A phenylalanine stands out from one helix of our target, the lysozyme inhibitor LprI N-terminal domain-containing protein, with leucines and a run of acidic residues around it. A 70-residue minibinder lays its first helix across this ring. The structures and outcomes here are all computed, reflecting predicted interface quality with no experiment behind them.

Target sequence: MILPRPLSALLLLAATLPLGAAHAAEECVARFDASMVRYQEAVKVQKGRETANWQELNAPLCQGRLDLLDMEFELVDDYEQCARDGGKFPEKTVSAMQSRPDNLAARKTAWIDTCGPYMKQ

Starting binder: MSEGYSDAVLEQLARIFAHSAKRDAKERYPKEGKKSQEEYLEEEIEKTLEIFKDFPDYERFKKALRRLAK

The predicted pose of the binder on its target:
């Protein structure tokens, strides 16, 4: 019997892909959720700094803004990779992560202009 | 006297802007289609370097940015 491709190889790939994909998707969703918790905790702390310093910028306030930007870029990257790997997210998470990149692009540039002077040594 | 960013802040900025450059190149490639994704990435890196061209640690930032954008 002559076949262009071994049928057993295709069957093995199909059998392993669903099991491997499900496990990887669950792990990346859990990793994203843990990162989101850390981010939301950082947001709460930063809101405190913003309230206490509403009239004047300082280095700790500006560092906190930069830390949030850093975390948000990583969250968006983690979300997108996990979604490509079959990860499932609530609709609110999907909507938030899909709209976030434009906001981040503007905020990183604004940080340079607004906070850059306060972070120089 | 001229002042620069700390090493930690500079690395953090390079990471953020490398992520942004990679994302922008990935988005431009399917929309514009006239260049490779790598060519769009180089354009986004150059735009970023222009923002930082007058910073005291520019060469260290440039090296970090290119490393992290790859």
């Amino acid at each position: 019997m002559i076949l262009p491709r071994p049928l057993s190889a295709l069957l093995l790939l199909a059998a392993t892909l669903p099991l491997g994909a499900a496990h990887a998707a669950e792990e990346c969703v859990a990793r994203f959720d843990a990162s989101m918790v850390r981010y939301q905790e950082a947001v709460k702390v930063q809101k405190g700094r913003e309230t206490a310093n509403w009239q004047e910028l300082n280095a700790p306030l500006c560092q906190g803004r930069l830390d949030l930007l850093d975390m948000e870029f990583e969250l968006v990257d983690d979300y997108e990779q996990c979604a490509r790997d079959g990860g499932k997210f609530p609709e609110k998470t999907v909507s938030a992560m899909q709209s976030r990149p434009d906001n981040l692009a503007a905020r990183k540039t604004a940080w340079i202009d607004t906070c850059g002077p306060y972070m120089k040594q | 006297m001229s002042e620069g960013y700390s090493d930690a802040v500079l690395e953090q900025l390079a990471r953020i802007f490398a992520h942004s450059a990679k994302r922008d190149a990935k988005e431009r490639y399917p929309k514009e289609g006239k260049k490779s994704q790598e060519e769009y990435l180089e354009e986004e890196i150059e735009k970023t370097l222009e923002i930082f061209k007058d910073f005291p640690d520019y060469e260290r930032f440039k090296k970090a940015l290119r490393r992290l954008a790859k």

Each trial makes one mutation in the incumbent, the best design so far.

## Trial 1: Y5N

Y5N, in the binder's N-terminal loop, underperforms the starting design in silico by a wide margin. Tyr5 rests against the target's Gly116, Met119 and Lys120, whereas asparagine finds no lasting partner. A new hydrogen bond from binder His19 to target Asp77 does not make up the difference. The broad ring probably anchors this loop, and it stays.

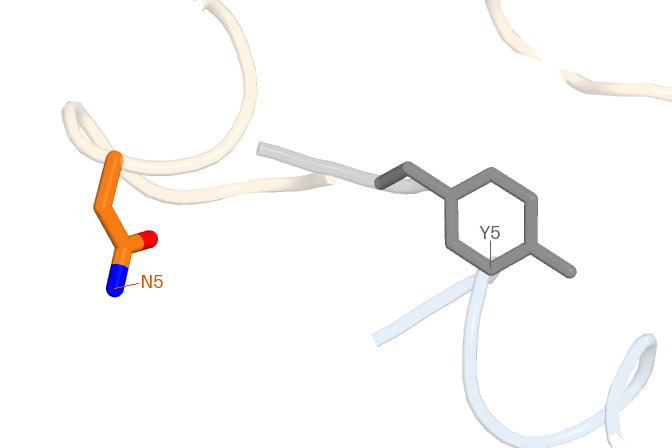
Y5N is shown with the old binder laid onto the new pose, the old side chain gray and the new one orange; target residues, blue in close-ups, are too distant to appear here. Here and below, any dashes link polar atoms that lie close in one sampled model; the text goes by what most predictions agree on, which may be fewer bonds.

## Trial 2: I16S

With I16S, midway along the first helix, the design severely underperforms in silico. Ile16 sits among the target's Leu66, Leu69, Asp70, Phe73 and Lys108, and with serine the binder can no longer be placed reliably. A small polar group presumably leaves this largely greasy hollow unfilled.

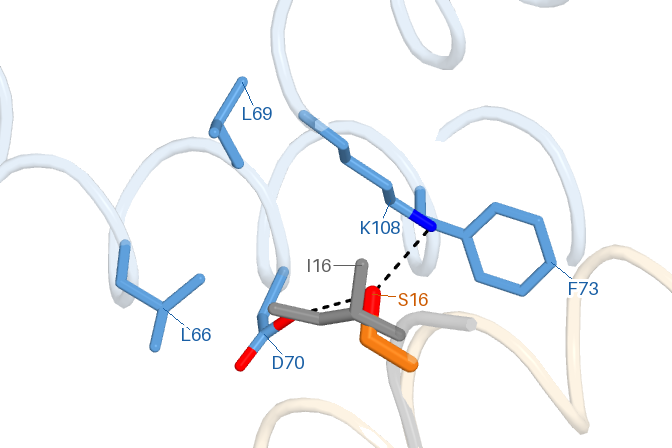
I16S is shown with target Leu66, Leu69, Asp70, Phe73 and Lys108.

## Trial 3: I16L

Leucine at the same position, I16L, underperforms the incumbent in silico. It keeps the target's Leu69 and Phe73 but gives up Leu66, Asp70 and Lys108, and binder Gln12 loses its hydrogen bond to target Asp70. Shape seems to matter as well as hydrophobicity, with isoleucine's branch near the backbone fitting better.

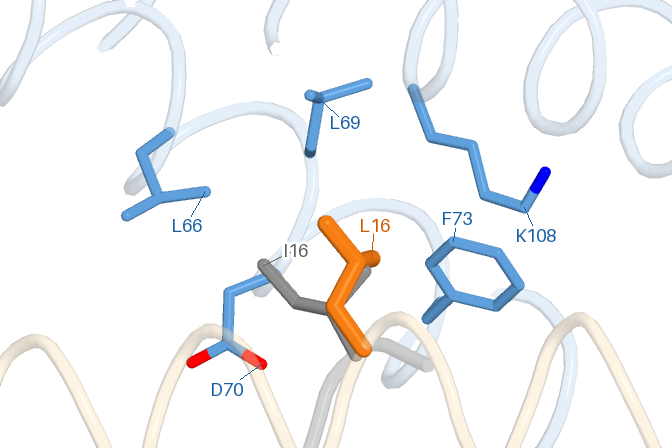
I16L is shown among target Leu66, Leu69, Asp70, Phe73 and Lys108.

## Trial 4: R15G

The first-helix mutation R15G underperforms heavily in silico. The salt bridge from Arg15 to target Asp70 disappears, and binder Leu13 comes away from target Leu66. Glycine both removes the charge and tends to loosen a helix, so this trial cannot tell us which matters more.

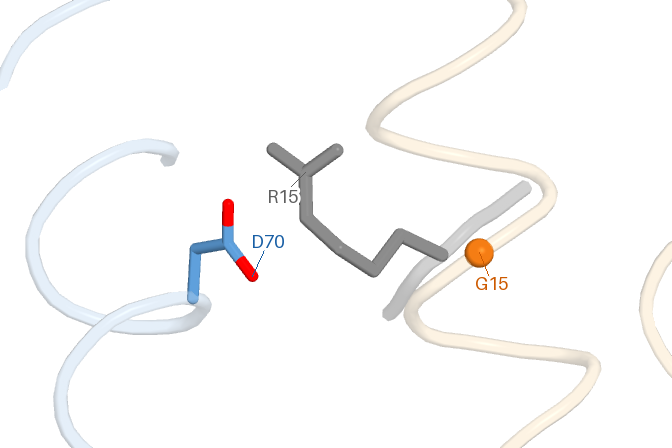
R15G is shown beside target Asp70.

## Trial 5: L13S

In silico, L13S greatly underperforms the incumbent. Leu13 reaches from the first helix to the target's Leu66 and Trp111, and the serine variant yields no trustworthy docked arrangement. These nonpolar side chains likely need a nonpolar partner. The starting design remains the incumbent.

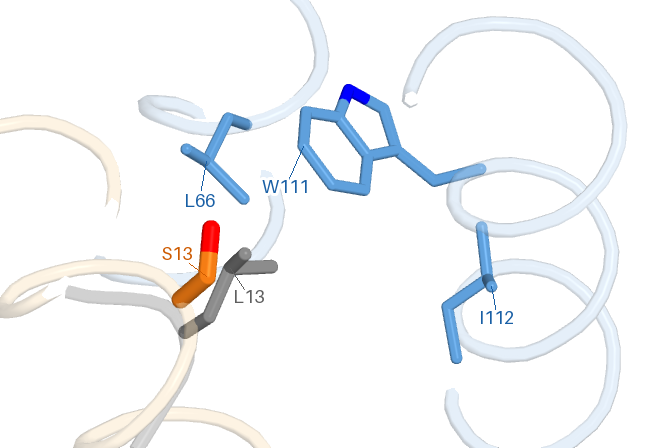
L13S is shown with target Leu66, Trp111 and Ile112.

## Trial 6: H19R

Further along the helix, H19R outperforms the incumbent in silico. His19 lies only against the target's Phe73. Arginine keeps that contact, extends to target Glu74 and forms a salt bridge with target Asp77. Its long stem and charged tip appear well matched to an aromatic ring bordered by acids. H19R is carried forward.

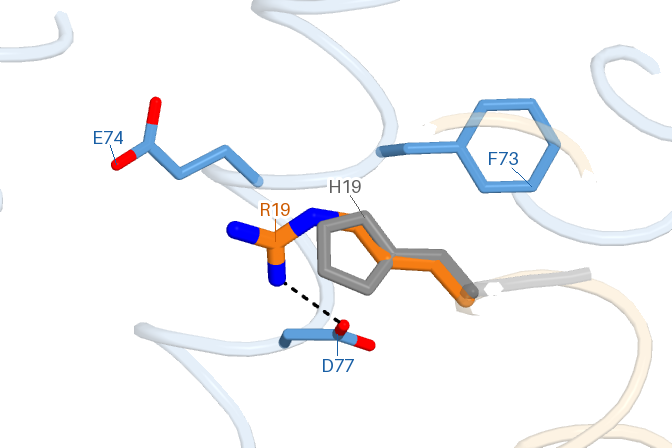
H19R is shown with target Phe73, Glu74 and Asp77.

## Trial 7: F17W

F17W enlarges a ring on the first helix and ties with the incumbent in silico. Tryptophan leans on the target's Lys108 and Ile112 just as phenylalanine does. There seems to be room for the extra bulk but nothing new for it to reach, so Phe17 stays.

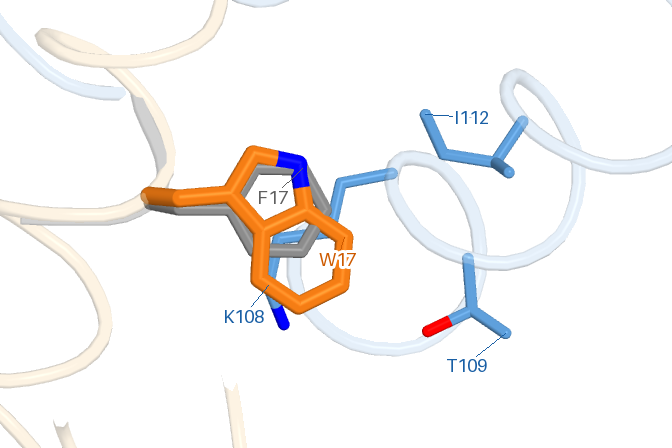
F17W is shown against target Lys108, Thr109 and Ile112.

## Trial 8: E3D

Near the binder's N-terminus, E3D makes no appreciable difference in silico. Either acid only grazes the target's Lys120 and Gln121. Binder Ser6 now meets target Gln121, and binder Phe55 settles on target Ile112, without evident benefit. The mutation is not kept.

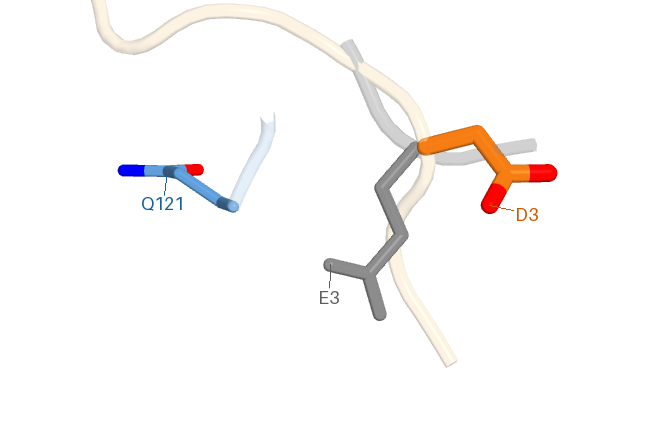
E3D is shown next to target Gln121.

## Trial 9: R23L

R23L, late in the first helix, comes out level with the incumbent in silico. Arg23 pairs with the target's Asp77 and Glu80 and touches its Val76 and Pro101, while leucine lies on its Phe73 and Val76. New salt bridges join binder Arg19 to target Asp70 and binder Lys26 to target Glu80, which may offset those lost. Arg23 is retained.

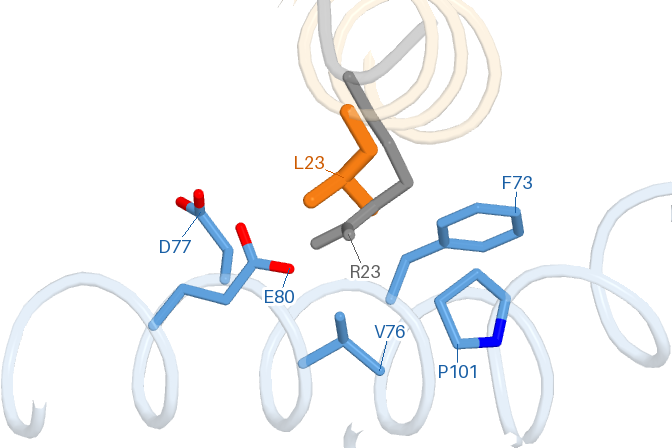
R23L is shown with target Phe73, Val76, Asp77, Glu80 and Pro101.

## Trial 10: Q12H

Early in the same helix, Q12H underperforms in silico by a large margin. Gln12 hydrogen-bonds to the target's Gln63, Asp67 and Asp70 while lying against its Leu66. With histidine, the placement of the binder becomes uncertain. A rigid ring probably cannot reproduce the reach and bonding geometry of the flexible amide.

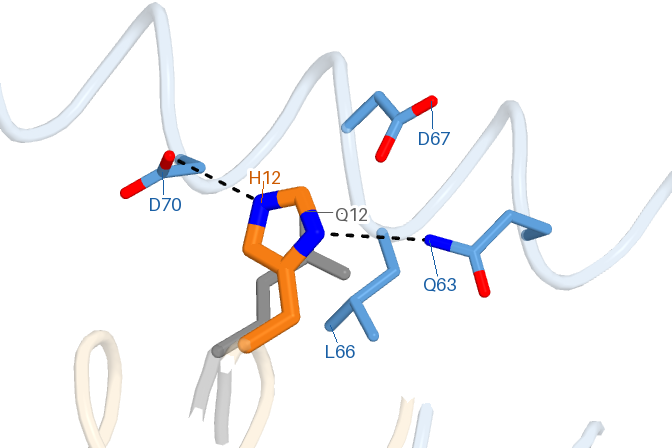
Q12H is shown with target Gln63, Leu66, Asp67 and Asp70.

## Trial 11: F55D

The design carrying F55D, in the loop after the second helix, outperforms the incumbent in silico. Phe55 only brushes target Ile112, whereas aspartate forms a salt bridge with target Lys120. Binder Tyr5 also gains target Trp111, and binder Leu13 gains target Ile112. The benefit may come from the charge pair, the closer packing nearby or the removal of an underused hydrophobic ring. F55D joins H19R in the incumbent.

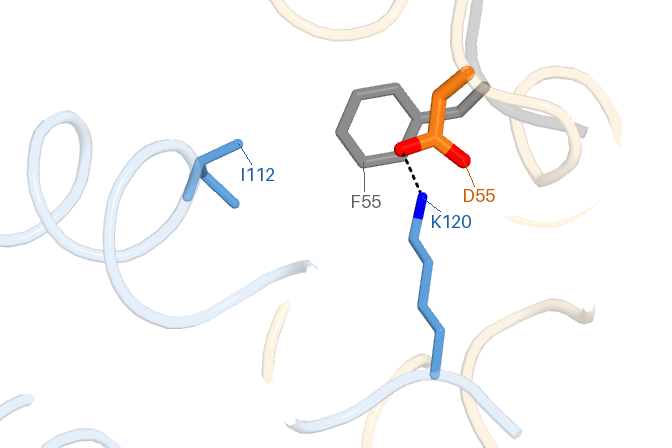
F55D is shown with target Ile112 and Lys120.

## Trial 12: R15N

Back on the first helix, R15N matches the incumbent in silico. Asparagine gives up the salt bridge and hardly reaches target Asp70, and binder Arg23 leaves target Pro101. The bridge thus looks dispensable here. Glycine's earlier cost may have come from the backbone, although the binder has since gained Arg19 and Asp55, which could cushion the loss. Arg15 stays.

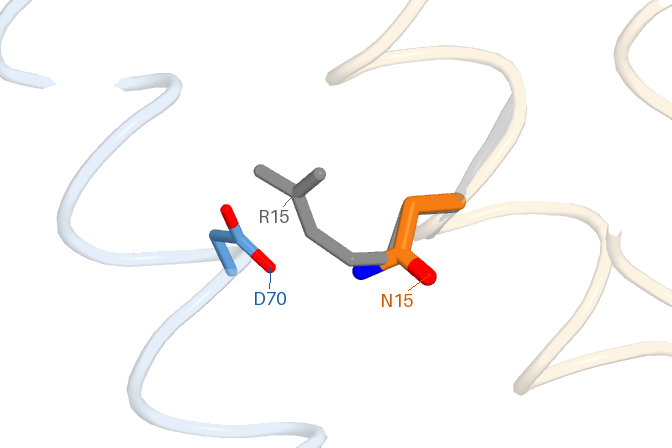
R15N is shown beside target Asp70.

## Trial 13: D55E

Lengthening the loop acid with D55E leaves the result essentially unchanged in silico. Glutamate keeps the salt bridge to target Lys120, and binder Ile16 picks up target Leu69. A flexible lysine can presumably meet either acid. The incumbent keeps Asp55.

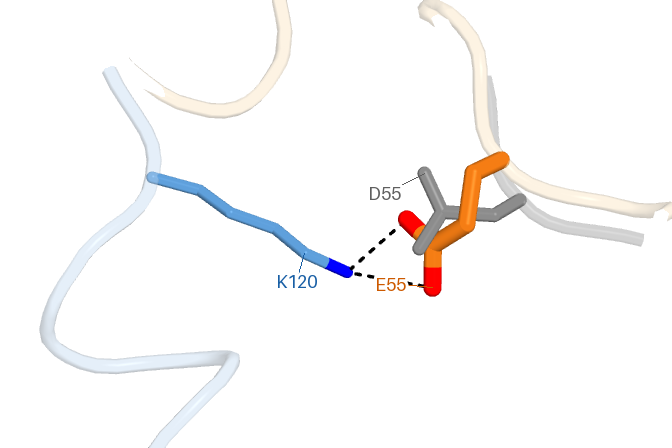
D55E is shown with target Lys120.

## Trial 14: E3P

E3P, in the N-terminal loop, performs on a par with the incumbent in silico. In this background Glu3 rests on target Gln121, while proline only skims that residue and the neighbouring Lys120. Binder Arg23 gains contact with target Phe73. Position 3 appears to contribute little, and proline is not adopted.

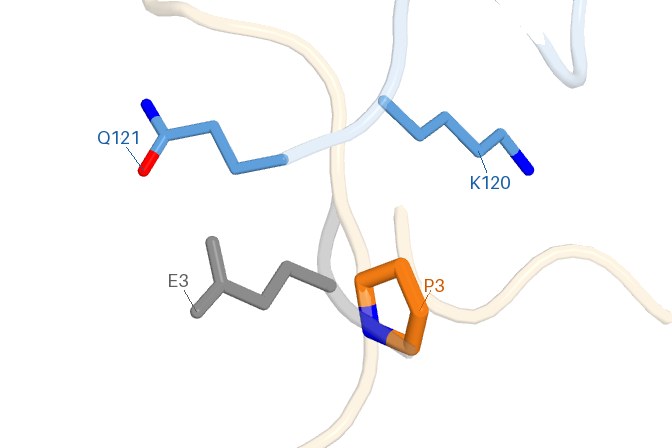
E3P is shown near target Lys120 and Gln121.

## Trial 15: E3D

E3D, now made with Asp55 in place, again draws level in silico. Aspartate lies against target Gln121 as glutamate does, and binder Ile16 adds target Leu69. The length of this acid seems unimportant in either background, so Glu3 remains.

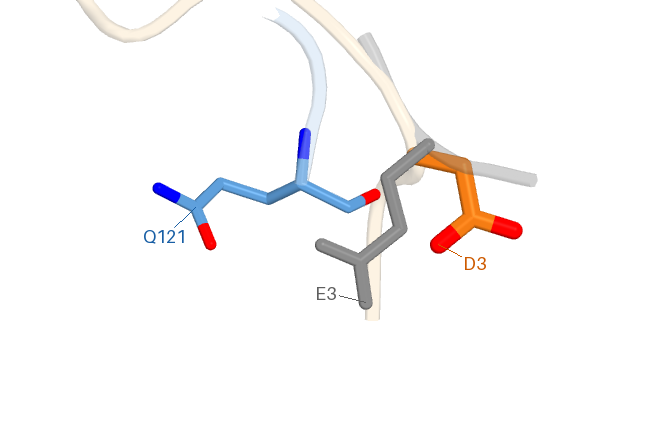
E3D is shown with target Gln121.

## Trial 16: D57E

The loop mutation D57E neither outperforms nor underperforms the incumbent in silico. Asp57 is at the fringe of target Lys120, and glutamate makes no persistent contact. Binder Leu13 loses target Ile112, and binder Asp55 loses its bridge to Lys120. The contacts do not explain why this costs nothing, which cautions against crediting that bridge alone for the effect of F55D. Asp57 stays.

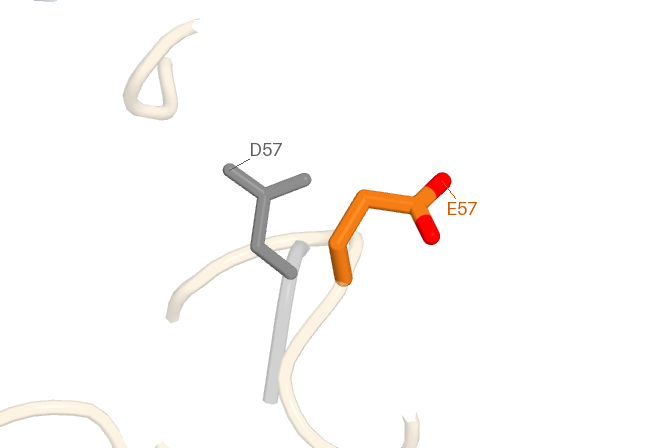
D57E is shown with the old binder laid onto the new pose and no target residue near enough to draw.

## Trial 17: Y5R

With Y5R in the N-terminal loop, the design underperforms sharply in silico. Tyr5 nestles against the target's Trp111, Gly116, Met119 and Lys120; arginine loses the tryptophan and only glances off the rest. Binder Leu13 also parts from target Ile112, and binder Asp55 from target Lys120. Taken with Y5N, this suggests that neither a short nor a long polar side chain can stand in for the aromatic ring.

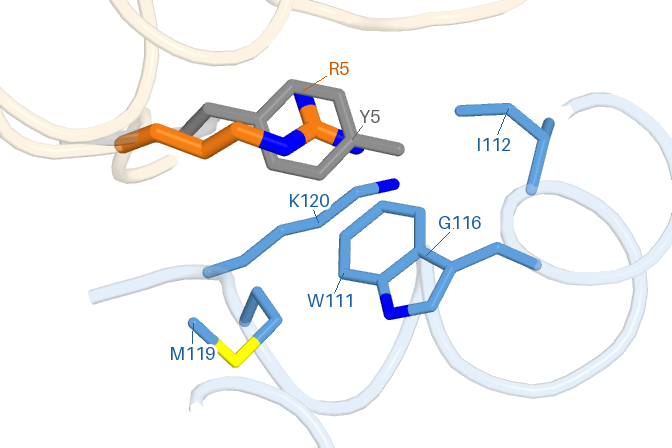
Y5R is shown with target Trp111, Ile112, Gly116, Met119 and Lys120.

## The final design

The best design is H19R+F55D, which far outperforms the start in silico and has a confidently predicted interface.

Final sequence: MSEGYSDAVLEQLARIFARSAKRDAKERYPKEGKKSQEEYLEEEIEKTLEIFKDDPDYERFKKALRRLAK

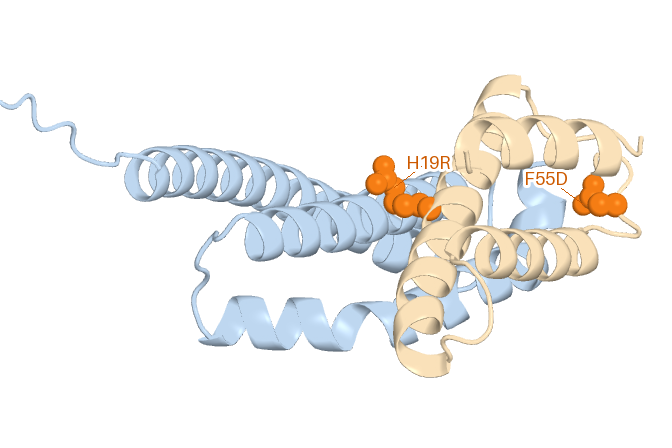
The whole final complex is shown with the target pale blue, the binder pale orange and the side chains of H19R+F55D as orange spheres.

The predictions favor a binder built around an aromatic ring at position 5 for the target's C-terminal end, a glutamine at 12 for its Gln63, Asp67 and Asp70, and aliphatic side chains at 13 and 16 for the surface formed by its Leu66, Phe73 and Trp111. At 16, isoleucine is preferred to leucine. Around this core they favor arginine at 19, spanning target Phe73 and Asp77, and either acid at 55, near target Lys120.

Binder positions 3, 17, 23 and 57 tolerate the substitutions tried, and 15 accepts asparagine in the final background. The changes to avoid, as modelled, are serine at 13 or 16, histidine at 12, glycine within the helix at 15, and asparagine or arginine in place of Tyr5.